Substitutions in a minibinder against a Bacteroidota thioredoxin

The target is a thioredoxin from Bacteroidota, a member of a protein family known for thiol-disulfide exchange. The site is an exposed stretch of beta strand, together with the strand, helices and loops around it, and the binder is a helical miniprotein of 71 residues. Every structure and binding outcome here comes from computation rather than experiment.

Target sequence: MKKITLTFAILGIIFTAWASEPNNAKNSKTIVLNTKSFSEKVFDFNNETEWKYKGDKPAIIDFWAAWCGPCRRVAPLLEEIAAEYGGEIYVYKVNVDEEVELARAFGIRSIPTILFVPMEGTPQASLGAVPKNQLKKSVETLLLNKEETK

Starting binder, the first lead: MSERERRIVREIKRHSGIFAGDFGTEEEIAERFQALPESEQRFTVESIENFLETGLFNLEQLIIMAKHLRR

Predicted structure:
């Protein structure tokens, strides 16, 4: 049972996000969650024993870390998805080095892990980096209930 | 265990790096799998089969893996 560790990266991240975070020219962006905002917007995992999504639109949740090369390949794809599906879904990001208890609660041990959170039913996860066309297919079939004959 | 279930145990072991790291031996995984309620056993088989076909994995199954099938 190891402690710790939330990390020193928090200080650098705050400053970098204000100065250099690319702003997508389209209307919708990914949204960073911490444990508190996750509990408020998605699921209160400390007080609930069964999955019950709290959001008013379907969502994607990207569990990532700065050291993760494949996560860096997926991040721009998710910004594109957030822009293309803005208004229909939320696209969230969770840094697993900063939100250790949250990642542990969901058994996140492999990153990136991308959750697809529908309005009803339990989420499904994509384990590892995937191409954009697979992300779009998953959004459309799992979150928006568009037909996919498979 | 059925042959379908034996295959699932092998696939959990084979993909242990993706799923959660340390599951132990196939025999240890099989023991933990058989200790699950029957509904969770069936759900596990279906979830792994769906993952092999689509690359997608149910969140409830990630929790089962983390709590019950890891060493």
């Amino acid at each position: 049972m190891k402690k710790i560790t939330l990390t020193f990266a928090i200080l650098g991240i705050i400053f970098t996000a204000w100065a250099s975070e690319p702003n997508n020219a389209k209307n919708s962006k990914t949204i960073v969650l911490n444990t508190k905002s996750f509990s408020e917007k998605v699921f209160d995992f400390n007080n609930e024993t069964e999955w019950k999504y709290k959001g008013d639109k379907p969502a994607i949740i990207d569990f990532w870390a700065a050291w993760c090369g494949p996560c860096r390949r997926v991040a721009p794809l998710l910004e594109e998805i957030a822009a293309e599906y803005g208004g229909e879904i939320y696209v969230y990001k969770v840094n697993v080095d900063e939100e250790v208890e949250l990642a542990r609660a969901f058994g996140i041990r492999s990153i990136p892990t991308i959750l697809f959170v529908p309005m009803e039913g339990t989420p499904q996860a994509s384990l590892g980096a995937v191409p954009k066309n697979q992300l779009k297919k998953s959004v459309e079939t799992l979150l928006l209930n568009k037909e996919e004959t498979k | 265990m059925s042959e379908r279930e034996r295959r699932i145990v092998r696939e959990i072991k084979r993909h242990s790096g993706i799923f959660a790291g340390d599951f132990g031996t196939e025999e240890e995984i099989a023991e933990r799998f058989q200790a699950l309620p029957e509904s969770e056993q069936r759900f596990t088989v279906e979830s792994i089969e769906n993952f092999l076909e689509t690359g997608l994995f149910n969140l409830e199954q990630l929790i089962i893996m983390a709590k019950h099938l890891r060493r």

Trial 1 is F57H. Binder Phe57 sits in a loop and makes a backbone-to-backbone hydrogen bond with target Ala125. With F57H introduced, the predicted affinity of the binder for the target falls. The variant has no reliable bound structure. Histidine has the same backbone groups, so the likely problem is its smaller, more polar ring.

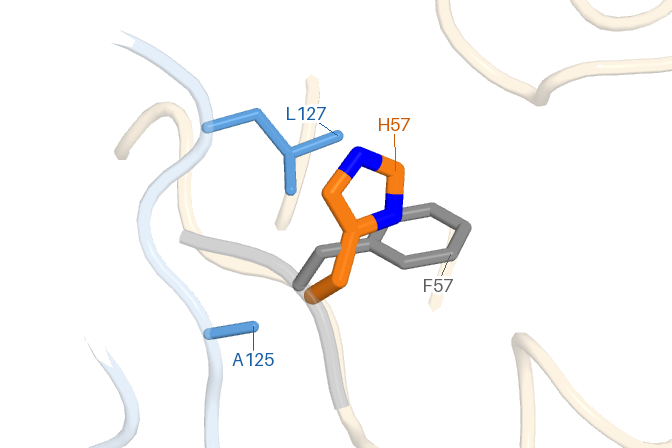
F57H near target Ala125 and Leu127, with the old side chain in gray, the new one in orange and target residues in blue. In every panel, a dashed line is a polar contact in that particular model; the discussion ignores those that don't recur across predictions.

Trial 2 is L59R. Binder Leu59, in helix 4, nestles among target Trp51, Phe106, Leu115 and Pro123, and its backbone bonds to that of Pro123. For the binder carrying L59R, the modelled association is disfavored relative to the current lead. No dependable placement emerges, probably because these nonpolar residues offer little to compensate for burying a charge.

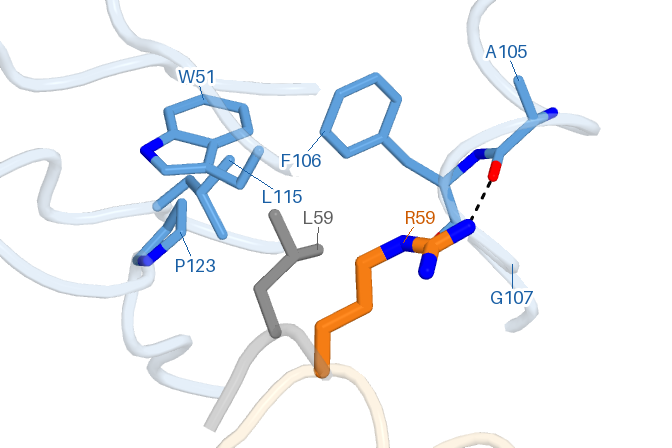
L59R among target Trp51, Ala105, Phe106, Gly107, Leu115 and Pro123.

Trial 3 is L59F, replacing the same leucine in the same hydrophobic pocket. Benchmarked against the current lead, the variant ranks about equally for predicted binding and is not kept. Phe59 retains the backbone bond and the packing with target Phe106, Leu115 and Pro123 but loses Trp51, while binder Leu56 picks up target Leu142. The pocket seems to accept a larger nonpolar group without rewarding it.

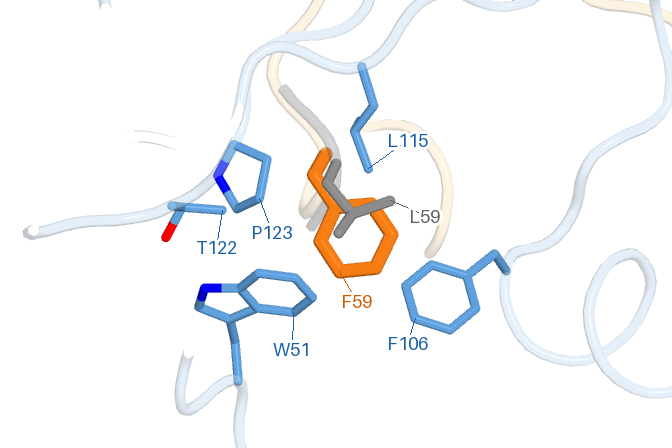
L59F with target Trp51, Phe106, Leu115, Thr122 and Pro123.

Trial 4 is N50T. Binder Asn50, in helix 3, only grazes target Gln124. Once N50T is made, the binder is expected to grip the target about as tightly as the current lead does, and Asn50 stays. Threonine makes no lasting contact, which suggests that the position contributes little in this design.

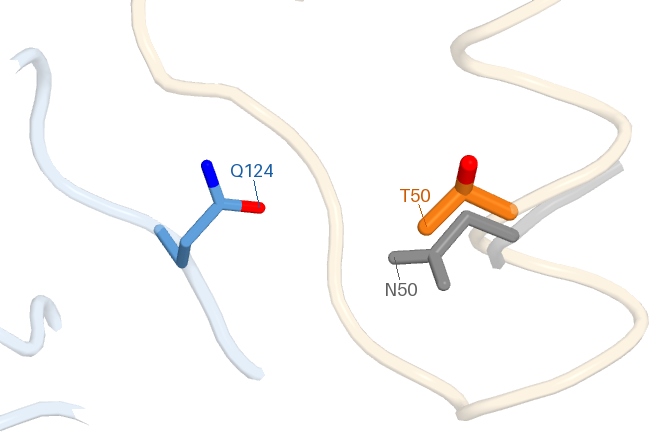
N50T beside target Gln124.

Trial 5 is L56H. Binder Leu56, in the loop before helix 4, rests against target Phe116 and Ser126. Swapped into the current lead, L56H is predicted to impair binding. The variant cannot be placed on the target with confidence. A polar imidazole is plausibly a poorer partner than leucine for the ring of Phe116.

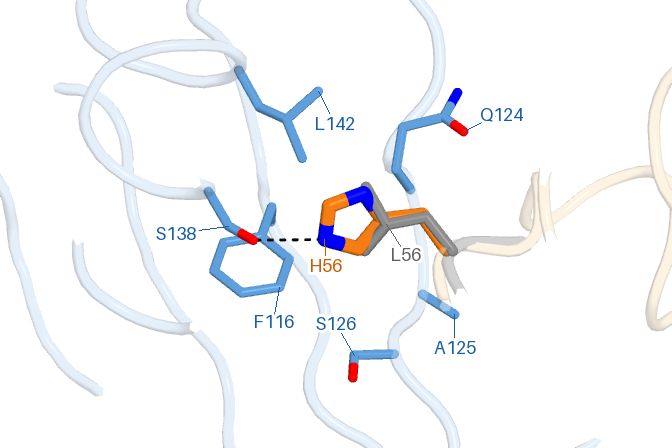
L56H with target Phe116, Gln124, Ala125, Ser126, Ser138 and Leu142.

Trial 6 is F57Y, adding a hydroxyl to the binder residue whose backbone pairs with target Ala125. The binder with F57Y is a weaker predicted hit than the current lead. Its bound arrangement is uncertain. Taken with the histidine result, this suggests that polar groups on this side chain are unwelcome.

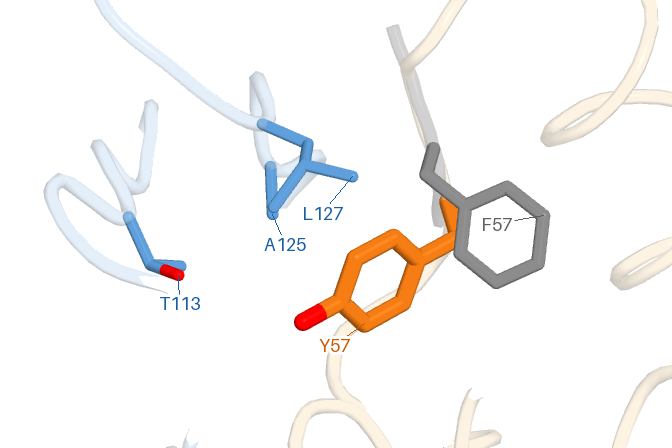
F57Y near target Thr113, Ala125 and Leu127.

Trial 7 is L62Y. Binder Leu62, in helix 4, leans on target Leu127. With L62Y introduced, the computed affinity drops. There is no trustworthy complex to inspect, but a long, rigid ring with a polar tip may fit poorly where two leucines meet.

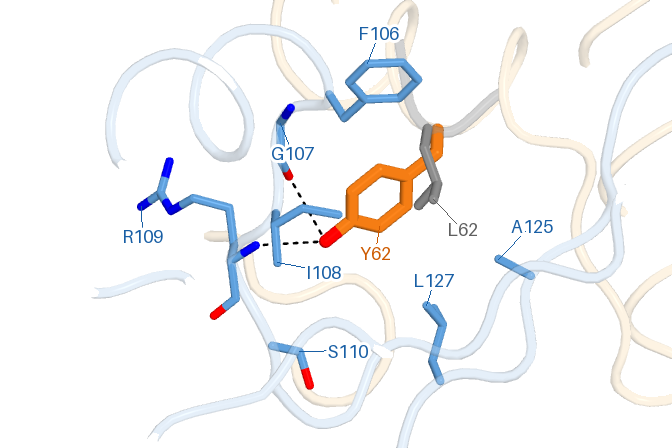
L62Y with target Phe106, Gly107, Ile108, Arg109, Ser110, Ala125 and Leu127.

Trial 8 is G55I. Binder Gly55, a loop residue, brushes target Ala125, Ser126 and Leu127. For the binder carrying G55I, association is predicted to be less favorable than for the current lead. No clear binding mode results. Glycine allows turns and close approaches that a beta-branched residue resists, so either loop strain or crowding could be responsible.

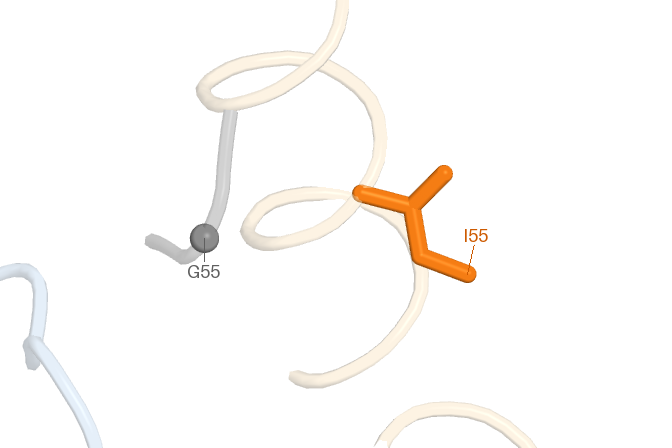
G55I, with the variant laid onto the earlier design's pose and no target residue close enough to draw.

Trial 9 is G17Y. Binder Gly17, in helix 1, has only marginal contact with target Ser110. Set against the current lead, the G17Y variant ranks about level for computed binding and is not carried forward. The tyrosine finds no steady partner on the target, so its added surface apparently goes unused.

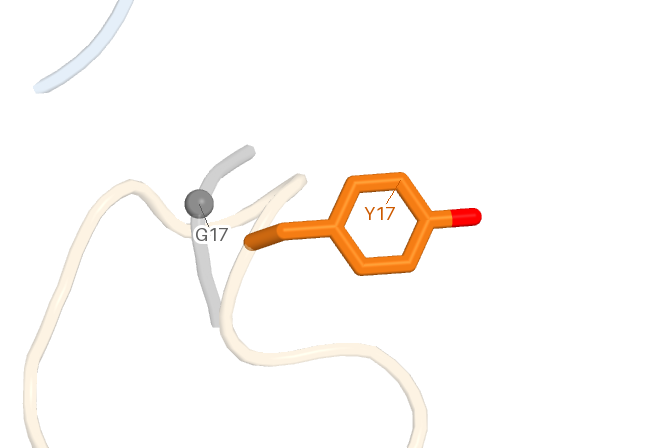
G17Y, with no target residue near enough to be shown.

Trial 10 is L62P, again replacing the helix 4 leucine that meets target Leu127. Once L62P is made, the binder is expected to hold the target more loosely than the current lead does. Its position on the target is unresolved. Proline lacks the amide hydrogen used in helical bonding, so it may distort the helix as well as remove the leucine's packing.

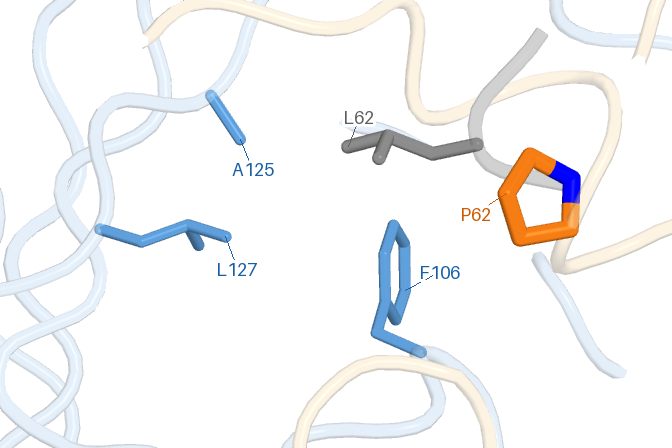
L62P near target Phe106, Ala125 and Leu127.

Trial 11 is N58Y. Binder Asn58, in the loop just before helix 4, lightly touches target Thr122, Pro123 and Gln124. Swapped into the current lead, N58Y greatly boosts predicted binding, and the variant becomes the lead. Tyr58 lies against Thr122 and Gln124. Elsewhere, binder Asn50 gains a hydrogen bond to target Gln124, while binder Glu60 loses its contact with target Thr122. The broad ring probably covers surface that asparagine hardly reaches, and it may also steady Gln124 for the new bond. These polar neighbors should tolerate a hydroxyl well.

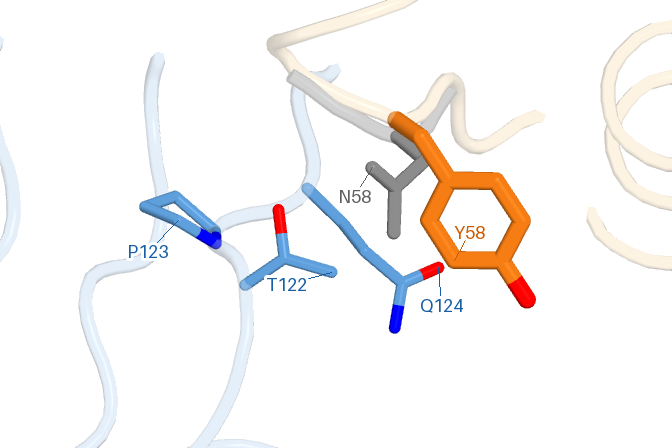
N58Y with target Thr122, Pro123 and Gln124.

Trial 12 is A20G. In the current lead, binder Ala20 sits in a loop against target Arg109 and Ser110. The binder with A20G is a stronger predicted hit, so the lead now carries A20G/N58Y. Gly20 only skims those two residues, while binder Phe57 gains packing with target Leu127. Removing the methyl group, or freeing the backbone, may let the binder settle more closely onto the target strand.

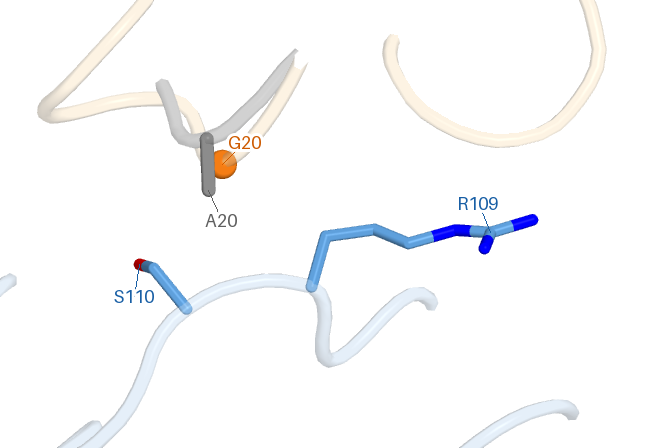
A20G beside target Arg109 and Ser110.

Trial 13 is L62E. Binder Leu62 still rests on target Leu127. With L62E introduced, the predicted affinity falls sharply. No reliable complex is obtained, and the cost of stripping water from a carboxylate beside a leucine is a likely cause. Tyrosine, proline and glutamate all fare worse here, which points to a need for a nonpolar, helix-friendly residue of about leucine's size.

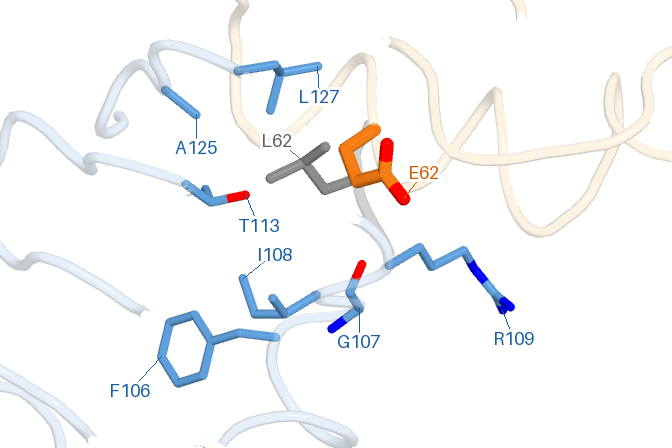
L62E with target Phe106, Gly107, Ile108, Arg109, Thr113, Ala125 and Leu127.

Trial 14 is R70W. Binder Arg70, near the C terminus, lies against target Arg109, bringing two positive charges close. For the binder carrying R70W, the computed association is disfavored relative to the current lead. Trp70 still contacts Arg109 and the like-charge pairing is gone, but binder Ala66 loses its packing with target Gly107. The bulky indole may shift the end of helix 4, outweighing any electrostatic relief.

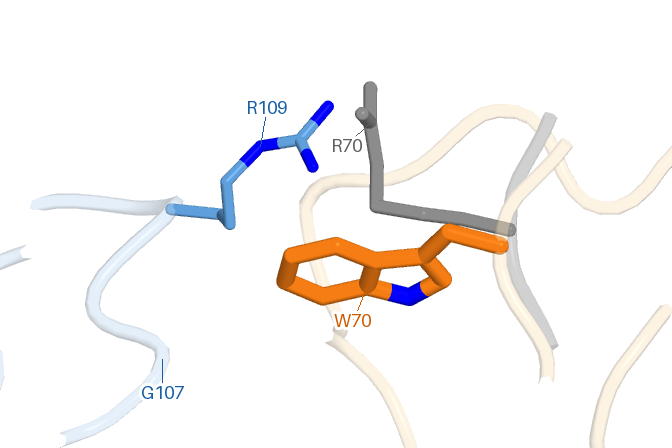
R70W near target Gly107 and Arg109.

Trial 15 is F57Y, this time in the A20G/N58Y background, where binder Phe57 contacts target Leu127 as well as bonding to Ala125. Benchmarked against the current lead, the variant ranks far lower for predicted binding. Tyr57 keeps the backbone bond but loses the Leu127 contact. The hydroxyl, through its polarity or added length, probably keeps the ring from seating on this nonpolar surface.

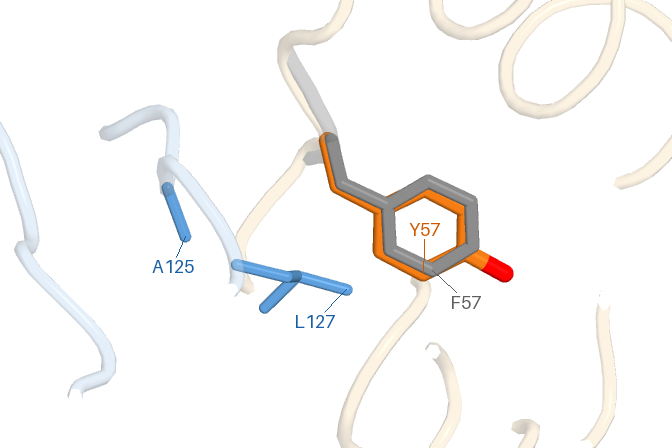
F57Y with target Ala125 and Leu127.

Trial 16 is L56F. Binder Leu56 now fits against target Phe116, Gln124 and Leu142. Once L56F is made, the binder is expected to grip the target far more loosely than the current lead does. Phe56 keeps those partners and adds target Ser126 and Ser138, but binder Asn50 loses its hydrogen bond to target Gln124, and binder Phe57 comes away from target Leu127. The larger ring seems to gain its own contacts by displacing other parts of the interface.

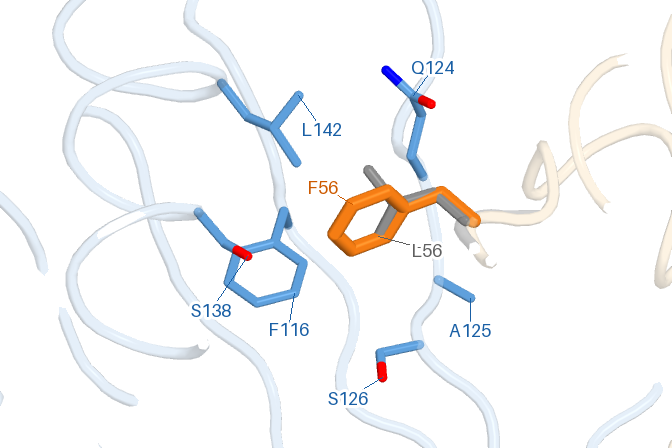
L56F among target Phe116, Gln124, Ala125, Ser126, Ser138 and Leu142.

Trial 17 is F57I. Binder Phe57 has its backbone bond to target Ala125 and its packing with Leu127. Swapped into the current lead, F57I strongly boosts computed binding, and the substitution is kept. Ile57 preserves both interactions and also packs against Ala125. A compact, wholly nonpolar side chain appears to fit here better than any of the rings tried, and beta branching may favor the extended backbone that pairs with a strand.

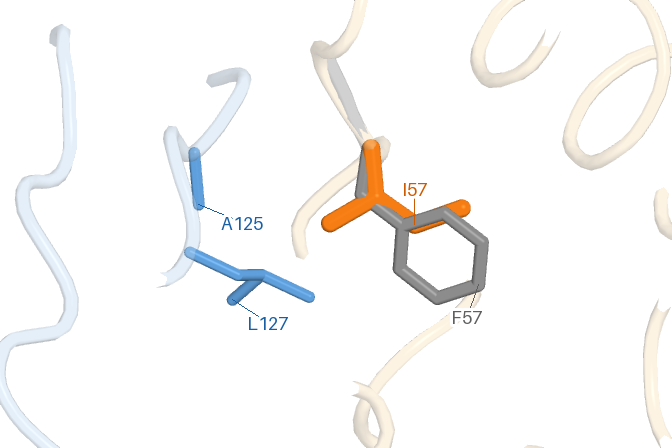
F57I beside target Ala125 and Leu127.

The best design overall is A20G/F57I/N58Y. It ranks far above the start for predicted binding, and its interface is modelled with confidence.

Final binder sequence: MSERERRIVREIKRHSGIFGGDFGTEEEIAERFQALPESEQRFTVESIENFLETGLIYLEQLIIMAKHLRR

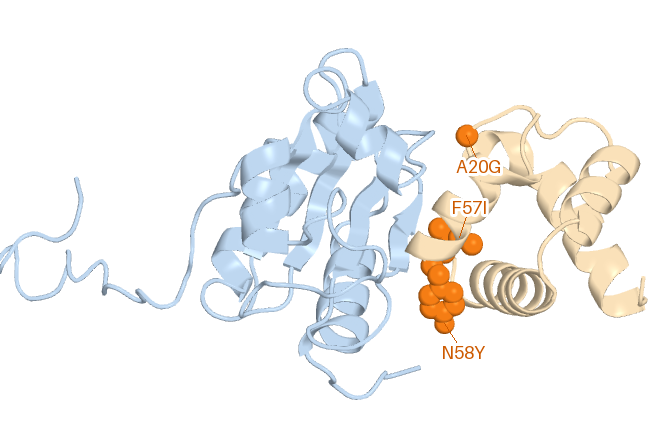
The whole final complex, with the target in pale blue, the binder in pale orange and the side chains that differ from the start as orange spheres.

The predictions favor a binder whose residues 56 to 59 run along the target from Thr122 to Leu127, with backbone hydrogen bonds from binder 57 to target Ala125 and from binder 59 to target Pro123. Among the side chains tried, they prefer leucine at 56 against target Phe116 and Leu142, isoleucine at 57 against Ala125 and Leu127, and tyrosine at 58 across Thr122 and Gln124. Binder position 59 suits leucine or phenylalanine in the pocket by target Phe106 and Leu115, and position 62 suits leucine against target Leu127. At the binder's rim, glycine is preferred to alanine at 20, and Asn50 supplies a hydrogen bond once Tyr58 is present.

The predictions disfavor polar or charged groups at binder positions 56, 57, 59 and 62, proline at 62, and isoleucine in place of Gly55. They also disfavor phenylalanine at 56 and tryptophan at 70, where a bulky ring touches the target but contacts elsewhere are lost.